# Mutating a nanobody against a PPC domain protein

The target was a PPC domain-containing protein from Bacillota, possibly a single domain of it.

Target sequence: MSIAEGFILEEVFMKYKKFGEYYVIRFDRGEELVKGLLDFSEKEGVRLGIVSGIGAADFMDVGLYSVEEKEYHSVELRGEMEITALNGNITEMEGKPYLHLHISAGNSKMQVQGGHLRALRISGTGEVFVTVIEGTVGREKDEKGTGLNVFSL

Starting nanobody, numbered sequentially along the chain: EVQLLESGGGEVQPGGSLRLSCAASGFTFSDYFMSWYRQAPGKQREWVSTISTGGYTYYAESVKGRFTISRDNAKNTLYLQMSSLRAEDTAVYYCAARRYYTGPSPGPDYWGQGTLVTVKP

Predicted starting complex, target first:
């Protein structure tokens, strides 16, 4: 109703189907994969799962966390890329899904680049599986070590 | 440069209400997850509430049903409506912003300086 309310339920645009503990997910050209997976996880209530996939992208924000500096360093990669591996997990932090995704992608010269994935725009199709695991695994900050949000086990 | 400026703190009686605001500048507000954290004297800073870029809201168990987070993207402002306040809610409340809610980033990208909330006996 009022646009000043600031409360919007996001629509999930990728298409998916559930088979037992698995979701088969298709991302279409122009969709942003990381946001889509987060929205999907929130909508379907996925709090513990495994992510794997392949596809094609024309934009990625990828990076590396320096443990010594306790800093994240990223680059934006643009142009045609083949996603050779998307891997990661869905856990829970602060009451919501927490994604940890890594990517490898080949450019037009078949050189592979990758790292921690923050954002990715699909240029062809994205073919992703999410395997749901019953239970929850939280995150805890490794204050005296890496400074990362590690699995709470 | 990035700024998060909290306001609305003060003294209140138990059972009372306060509304905190956080004015943001220097970044695209609508692209960020926005959160409130708090730190009571002698305690570690703790997460209170988060609102996503899409408007999903999340609350720590200790504040569920009493606090309401909201955002106004047109005014670049985050809010926390606090009600049924208790002595244990006394803390400095911090506004925080995070662009990506994915690991490897260990915490928020930006922090405010905080606003004090005191719940008096």
């Amino acid at each position: 109703m009022s646009i000043a309310e600031g409360f919007i339920l996001e629509e999930v645009f990728m298409k998916y189907k559930k088979f037992g503990e698995y979701y088969v997910i298709r991302f279409d050209r122009g969709e942003e994969l990381v946001k889509g997976l987060l929205d999907f996880s929130e909508k379907e209530g996925v709090r513990l799962g495994i992510v794997s996939g392949i596809g094609a992208a024309d934009f990625m924000d990828v990076g590396l966390y320096s443990v010594e500096e306790k800093e994240y360093h990223s680059v934006e990669l643009r142009g045609e890329m083949e996603i050779t591996a998307l891997n990661g997990n869905i856990t829970e932090m602060e009451g919501k899904p927490y994604l940890h995704l890594h990517i490898s992608a080949g450019n037009s010269k078949m050189q592979v680049q990758g790292g921690h994935l923050r954002a990715l725009r699909i240029s062809g199709t994205g073919e992703v599986f999410v395997t749901v695991i019953e239970g929850t695994v939280g995150r805890e900050k490794d204050e005296k070590g890496t400074g990362l949000n590690v699995f709470s086990l | 440069e990035v700024q998060l400026l909290e306001s609305g703190g003060g003294e209140v009686q138990p059972g009372g209400s306060l509304r905190l605001s956080c004015a943001a500048s220097g970044f695209t507000f609508s692209d960020y997850f926005m959160s409130w954290y708090r730190q009571a004297p002698g305690k570690q800073r703790e997460w209170v509430s988060t609102i996503s870029t899409g408007g999903y809201t999340y609350y720590a168990e200790s504040v569920k049903g009493r606090f309401t987070i909201s955002r106004d993207n047109a005014k670049n402002t985050l809010y926390l409506q606090m009600s049924s306040l208790r002595a244990e809610d006394t803390a400095v409340y911090y506004c925080a912003a995070r662009r990506y809610y994915t690991g490897p980033s260990p915490g928020p990208d930006y922090w405010g300086q905080g606003t004090l909330v005191t719940v008096k006996p």

Every structure and effect on binding described here came from computation, and none was measured in an experiment.

## CDR2 and CDR3

Round 1 made G54→K in the nanobody's CDR2, and predicted affinity stayed about the same. Glycine had only grazed target I8, L9 and E10, whereas lysine lay against target D39. Despite the opposite charges, no salt bridge appeared. The starting design remained the reference, the best design so far and the basis for the next mutation.

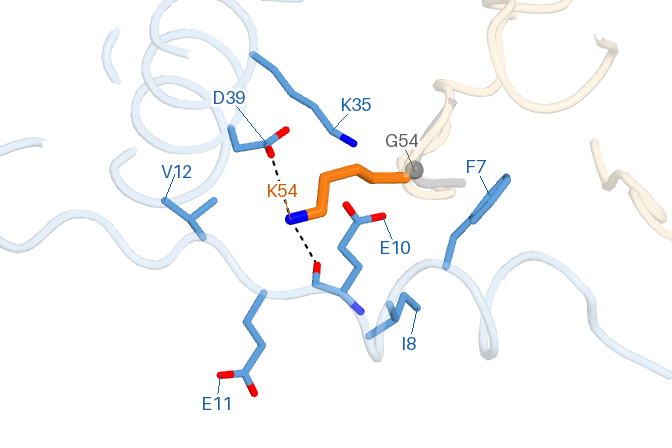
G54→K near target I8, E10 and D39, with the old side chain gray, the new one orange and target residues blue. In every panel, a dashed line is a polar contact in that particular model; the text counts only contacts that most of the models share.

In round 2, G103→L in CDR3 was expected to leave affinity essentially unchanged. Leucine preserved the backbone hydrogen bonds to target Y98 and L99, added one to H116, and packed against Y98, H100, L148 and N149. The extra contacts brought no evident benefit, and glycine stayed.

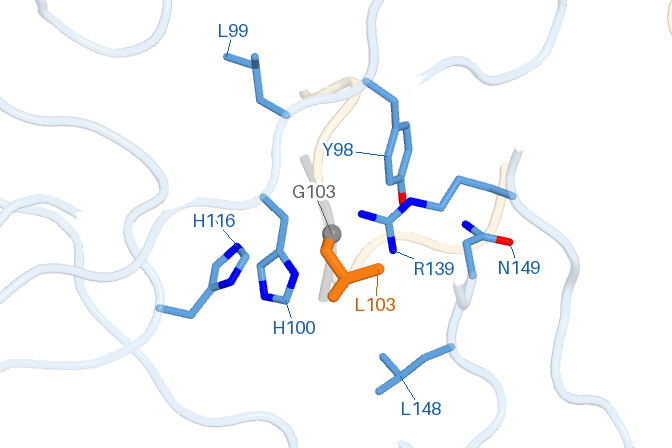
G103→L among target Y98, L99, H100, H116, L148 and N149.

Round 3 tried P106→L, also in CDR3, and gave a binder of similar predicted strength. Proline had rested on target Y65, while leucine only brushed target K141, suggesting that the Y65 contact was dispensable. The reference kept proline.

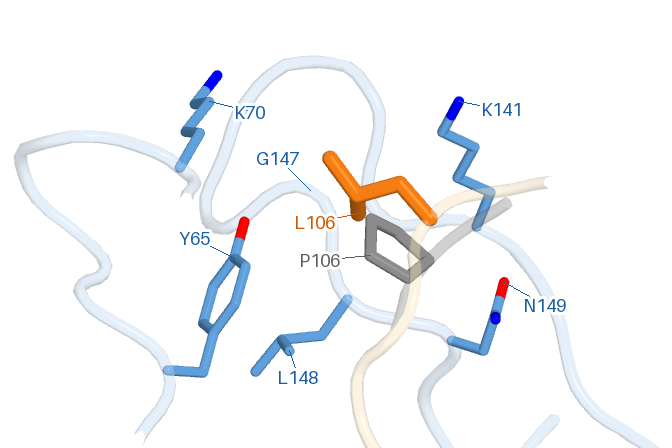
P106→L near target Y65, K141 and N149.

## Tyrosines facing target E42 and R118

Round 4 combined Y58→I in CDR2 with Y100→F in CDR3, and the result was expected to be a far weaker binder. Y58 had hydrogen-bonded to target E42 and packed against K96, while Y100 had hydrogen-bonded to target D61 and packed against R118. Both mutations removed a hydroxyl, but the variant could not be placed reliably on the target, and their effects could not be separated. Neither was kept.

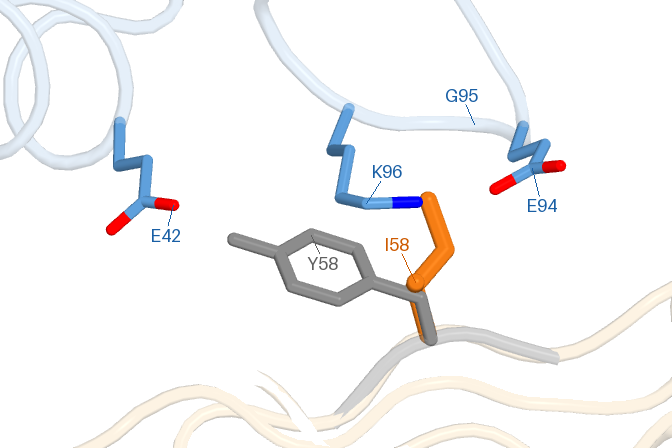
Y58→I, overlaid on the earlier design's pose, beside target E42, G95 and K96.

Round 5 made Y58→Q alone, which was also expected to reduce affinity sharply and was discarded. Again the model gave no trustworthy binding arrangement. Glutamine can form hydrogen bonds but is shorter and has no ring, so tyrosine probably mattered because it could reach target E42 while laying a flat surface against K96.

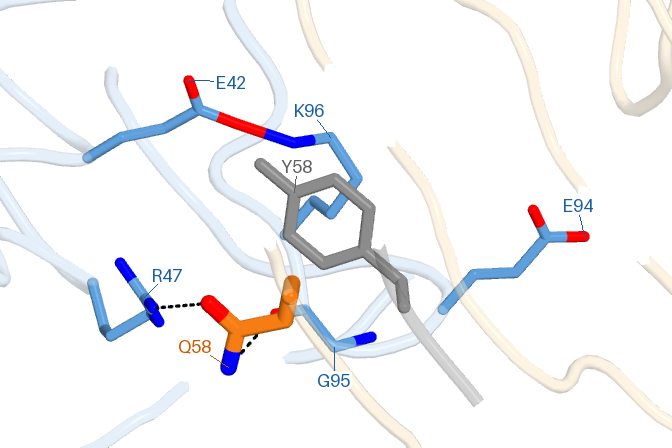
Y58→Q near target E42, E94, G95 and K96.

## Around target D39 and K96

Round 6 introduced G54→L, which was expected to enhance affinity. Where glycine had scarcely reached the target, leucine packed against E10 and D39, and binder S52 gained a hydrogen bond to target E42. Acidic side chains have carbon stems that leucine can cover. Because lysine had also reached D39 without benefit, the gain may have come from the E10 contact or a better-seated CDR2. This design became the reference.

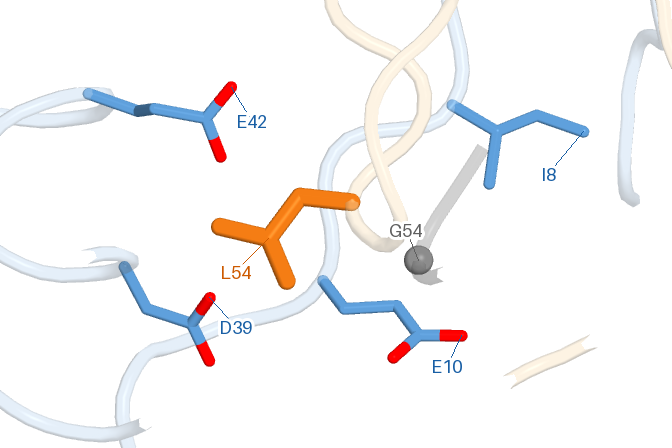
G54→L beside target E10, D39 and E42.

In round 7, F33→D in CDR1 produced what was expected to be a stronger binder. Phenylalanine had packed against target L38 and K96, and aspartate instead formed a salt bridge with K96. That charge pairing apparently outweighed the lost packing, which included binder T50 on target K96 and binder L54 on target E10. D33 joined L54 in the reference.

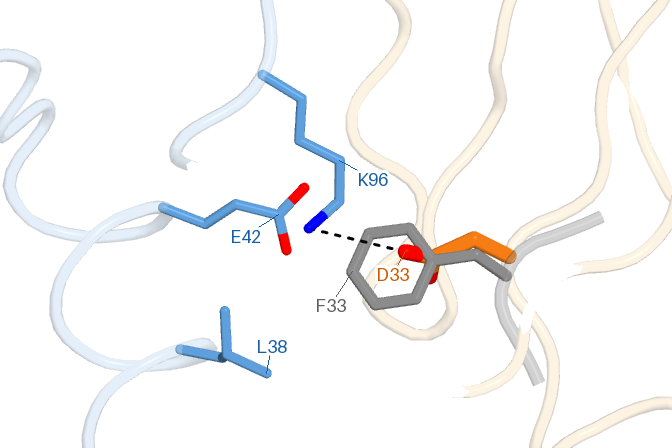
F33→D with target L38, E42 and K96.

Round 8 made the reversal L54→G, with little effect on predicted affinity. The contact with target D39 disappeared, while binder Y100 left target R118 to hydrogen-bond with E32 and pack against K35 and L38. Those contacts may have compensated, or leucine may have mattered less once D33 was present, since a mutation's value can depend on its background. The reference retained L54.

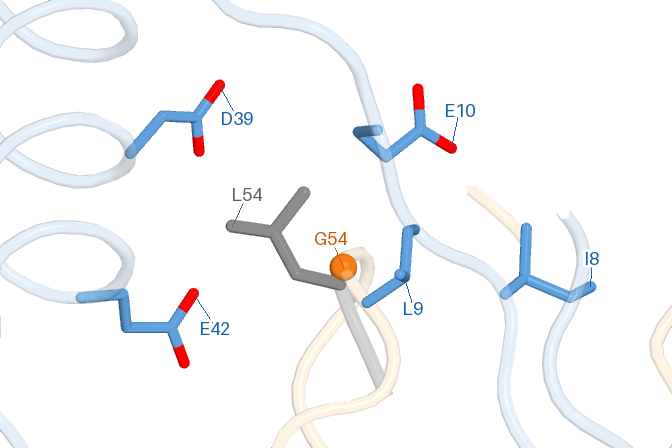
L54→G near target E10, D39 and E42.

## CDR3 along the target's strands

Round 9 tested T102→V, and expected affinity held steady. Replacing threonine's hydroxyl with a methyl group moved the contact from target L99 to L38, and binder Y100 lost its packing against target R118. The more hydrophobic side chain offered no apparent advantage and was not adopted.

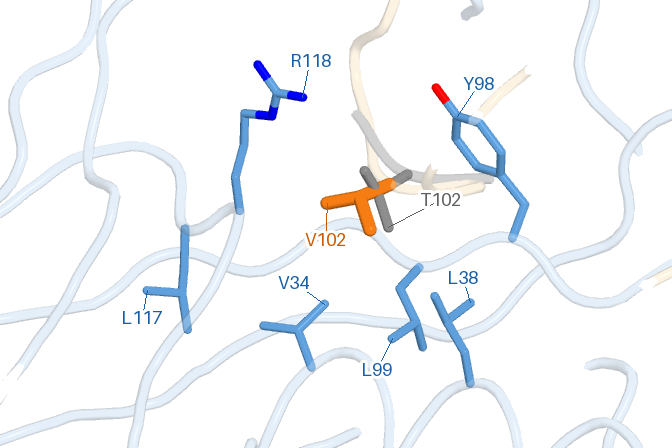
T102→V among target V34, L38, L99 and R118.

S105→Q, in round 10, was likewise predicted to bind about as well as the reference. Serine's backbone hydrogen bond to target N149 gave way to glutamine packing against target Y72. This looked like an even trade, and serine stayed.

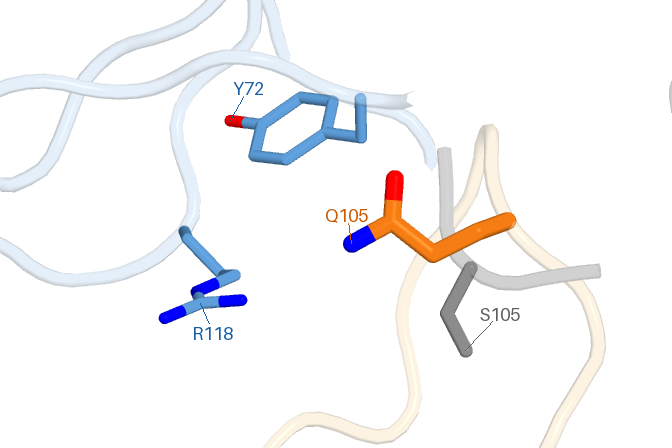
S105→Q with target Y72 and R118.

Round 11 paired Y101→W with T102→G, and together they were expected to enhance affinity. Tryptophan kept tyrosine's packing against target M93, K96 and Y98 and its backbone pairing with L99. It packed against target E94 instead of hydrogen-bonding to it, and gained a hydrogen bond to the M93 backbone. Glycine gave up threonine's packing on target L99, only skimming that residue and Y98.

The nanobody also shifted, bringing its Y100 against target V34 and breaking the hydrogen bond from its framework Y37 to target E94. Glycine may have given the larger ring freedom to settle, but neither mutation was tested alone. Both entered the reference.

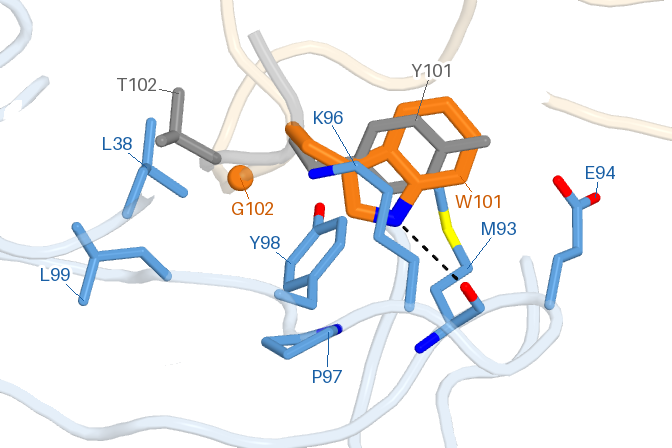
Y101→W and T102→G beside target M93, E94, K96, Y98 and L99.

## Contacts at target E42, K35 and Y72

Round 12 placed S52→Y in CDR2 and was expected to yield a much weaker binder. Serine had hydrogen-bonded to target E42, and no dependable complex emerged with tyrosine. A bulky ring probably could not fit where the short hydroxyl-bearing side chain had sat, and the mutation was dropped.

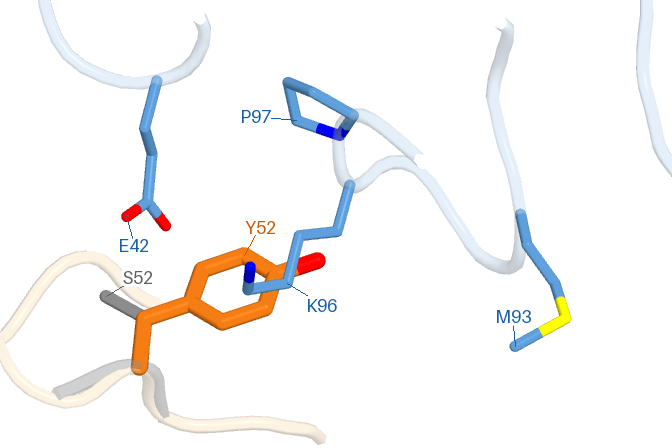
S52→Y, superimposed on the earlier design's pose, near target E42, M93 and K96.

In round 13, T53→W in CDR2 and P104→K in CDR3 were together expected to reduce affinity greatly. Threonine had hydrogen-bonded to target K35, and proline had packed against target Y72 and H116. The variant's placement was too uncertain to read new contacts. Added bulk at 53 or the loss of proline's rigid ring could have been responsible, and neither mutation was carried forward.

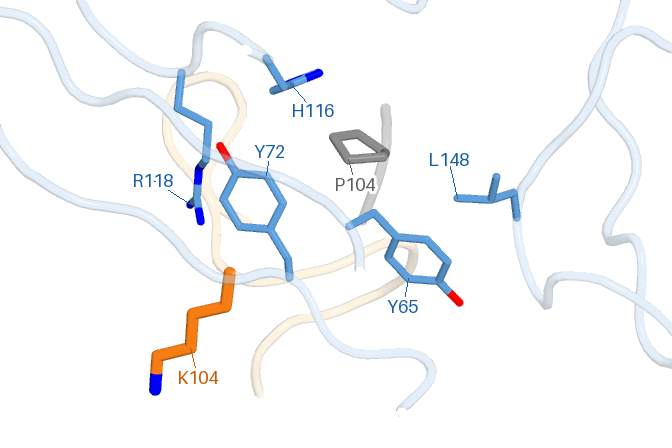
P104→K, overlaid on the earlier design's pose, near target Y65, Y72 and H116.

## CDR1 and the middle of CDR3

Round 14 made S30→I in CDR1, with no appreciable change in predicted binding. Neither residue held a consistent contact with the target, so the added hydrophobic surface presumably had nothing to cover. The reference kept serine.

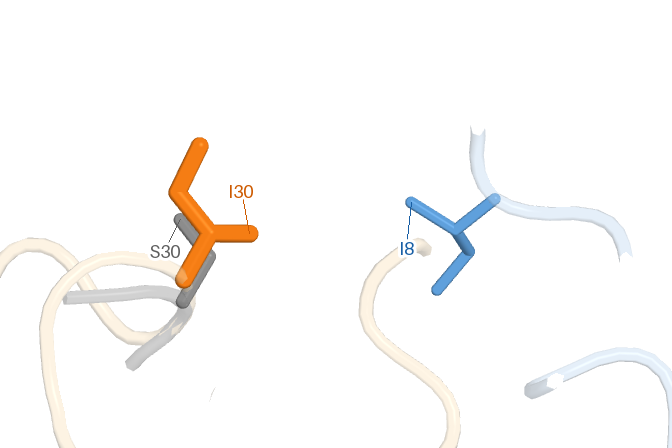
S30→I shown with target I8.

Round 15 tried G102→N, which was expected to reduce affinity. Asparagine packed against target L99, and binder Y37 regained its hydrogen bond to target E94. However, binder Y100 lost target V34, and binder W101 lost its hydrogen bond to the target M93 backbone. Next to tryptophan, this side chain seemed to cost its neighbors more than it contributed, and glycine was retained.

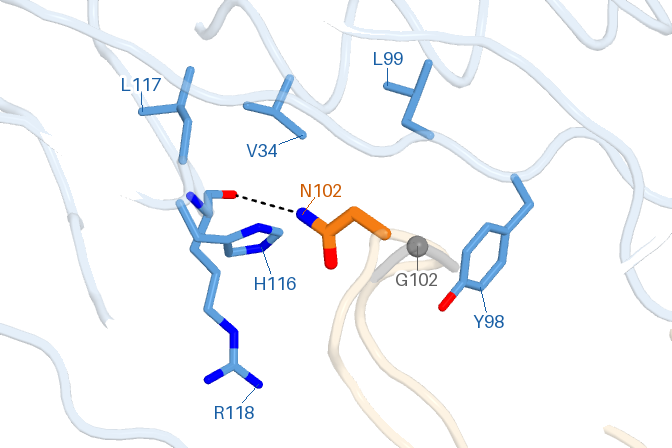
G102→N among target V34, Y98 and L99.

Round 16 combined S30→F with D33→K, giving what was expected to be a far weaker binder. Position 30 still made no lasting contact, and K33 hardly reached target K96, ending the salt bridge. The nanobody shifted, with W47 leaving target E94 and W101 leaving target M93. New contacts from binder T50, T53 and L54 to target K96, D39 and E10, respectively, did not compensate. Repulsion between the lysines was a plausible cause, although D33→K was not tested alone. The reference stood.

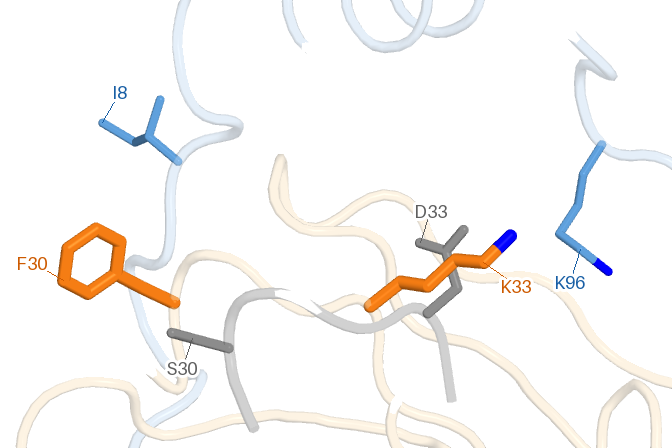
S30→F and D33→K with target I8 and K96.

## The whole interface

The best design, from round 11, carried F33→D, G54→L, Y101→W and T102→G. Its interface was confidently modelled, and it was expected to be a far stronger binder than the starting nanobody.

Final sequence: EVQLLESGGGEVQPGGSLRLSCAASGFTFSDYDMSWYRQAPGKQREWVSTISTLGYTYYAESVKGRFTISRDNAKNTLYLQMSSLRAEDTAVYYCAARRYWGGPSPGPDYWGQGTLVTVKP

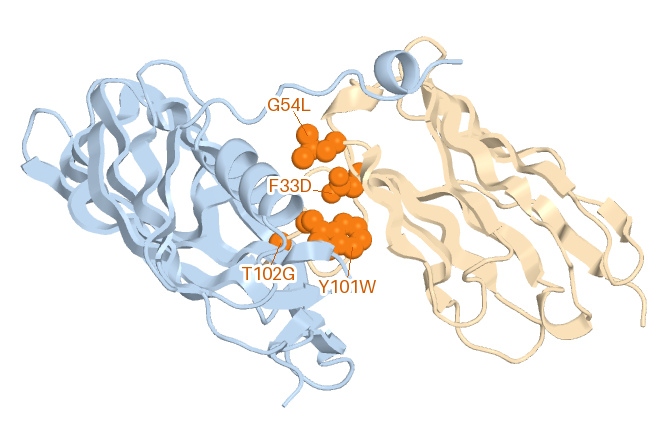
The final complex, with the target pale blue, the binder pale orange and the side chains that differ from the start as orange spheres.

The predictions favored a binder that engaged target K96 and E42 together, with an acidic residue at 33 for the lysine, a small hydrogen-bonding residue at 52 for the glutamate, and tyrosine at 58 touching both. Leucine at 54 helped initially but appeared dispensable once D33 was present.

In CDR3, they favored tryptophan at 101 paired with glycine at 102, placing a broad ring against target M93, E94, K96 and Y98. The backbones of binder positions 101 and 103 paired with target L99, while binder Y100 covered target V34, L38 and R118.

The models argued against replacing binder Y58, putting a large ring at 52, or placing asparagine at 102 beside W101. Positive charge at 33, bulk at 53 and loss of P104 also looked risky, though that evidence came only from paired mutations. The single substitutions at 30, 103, 105 and 106 brought no predicted gain in affinity, even when they added contacts.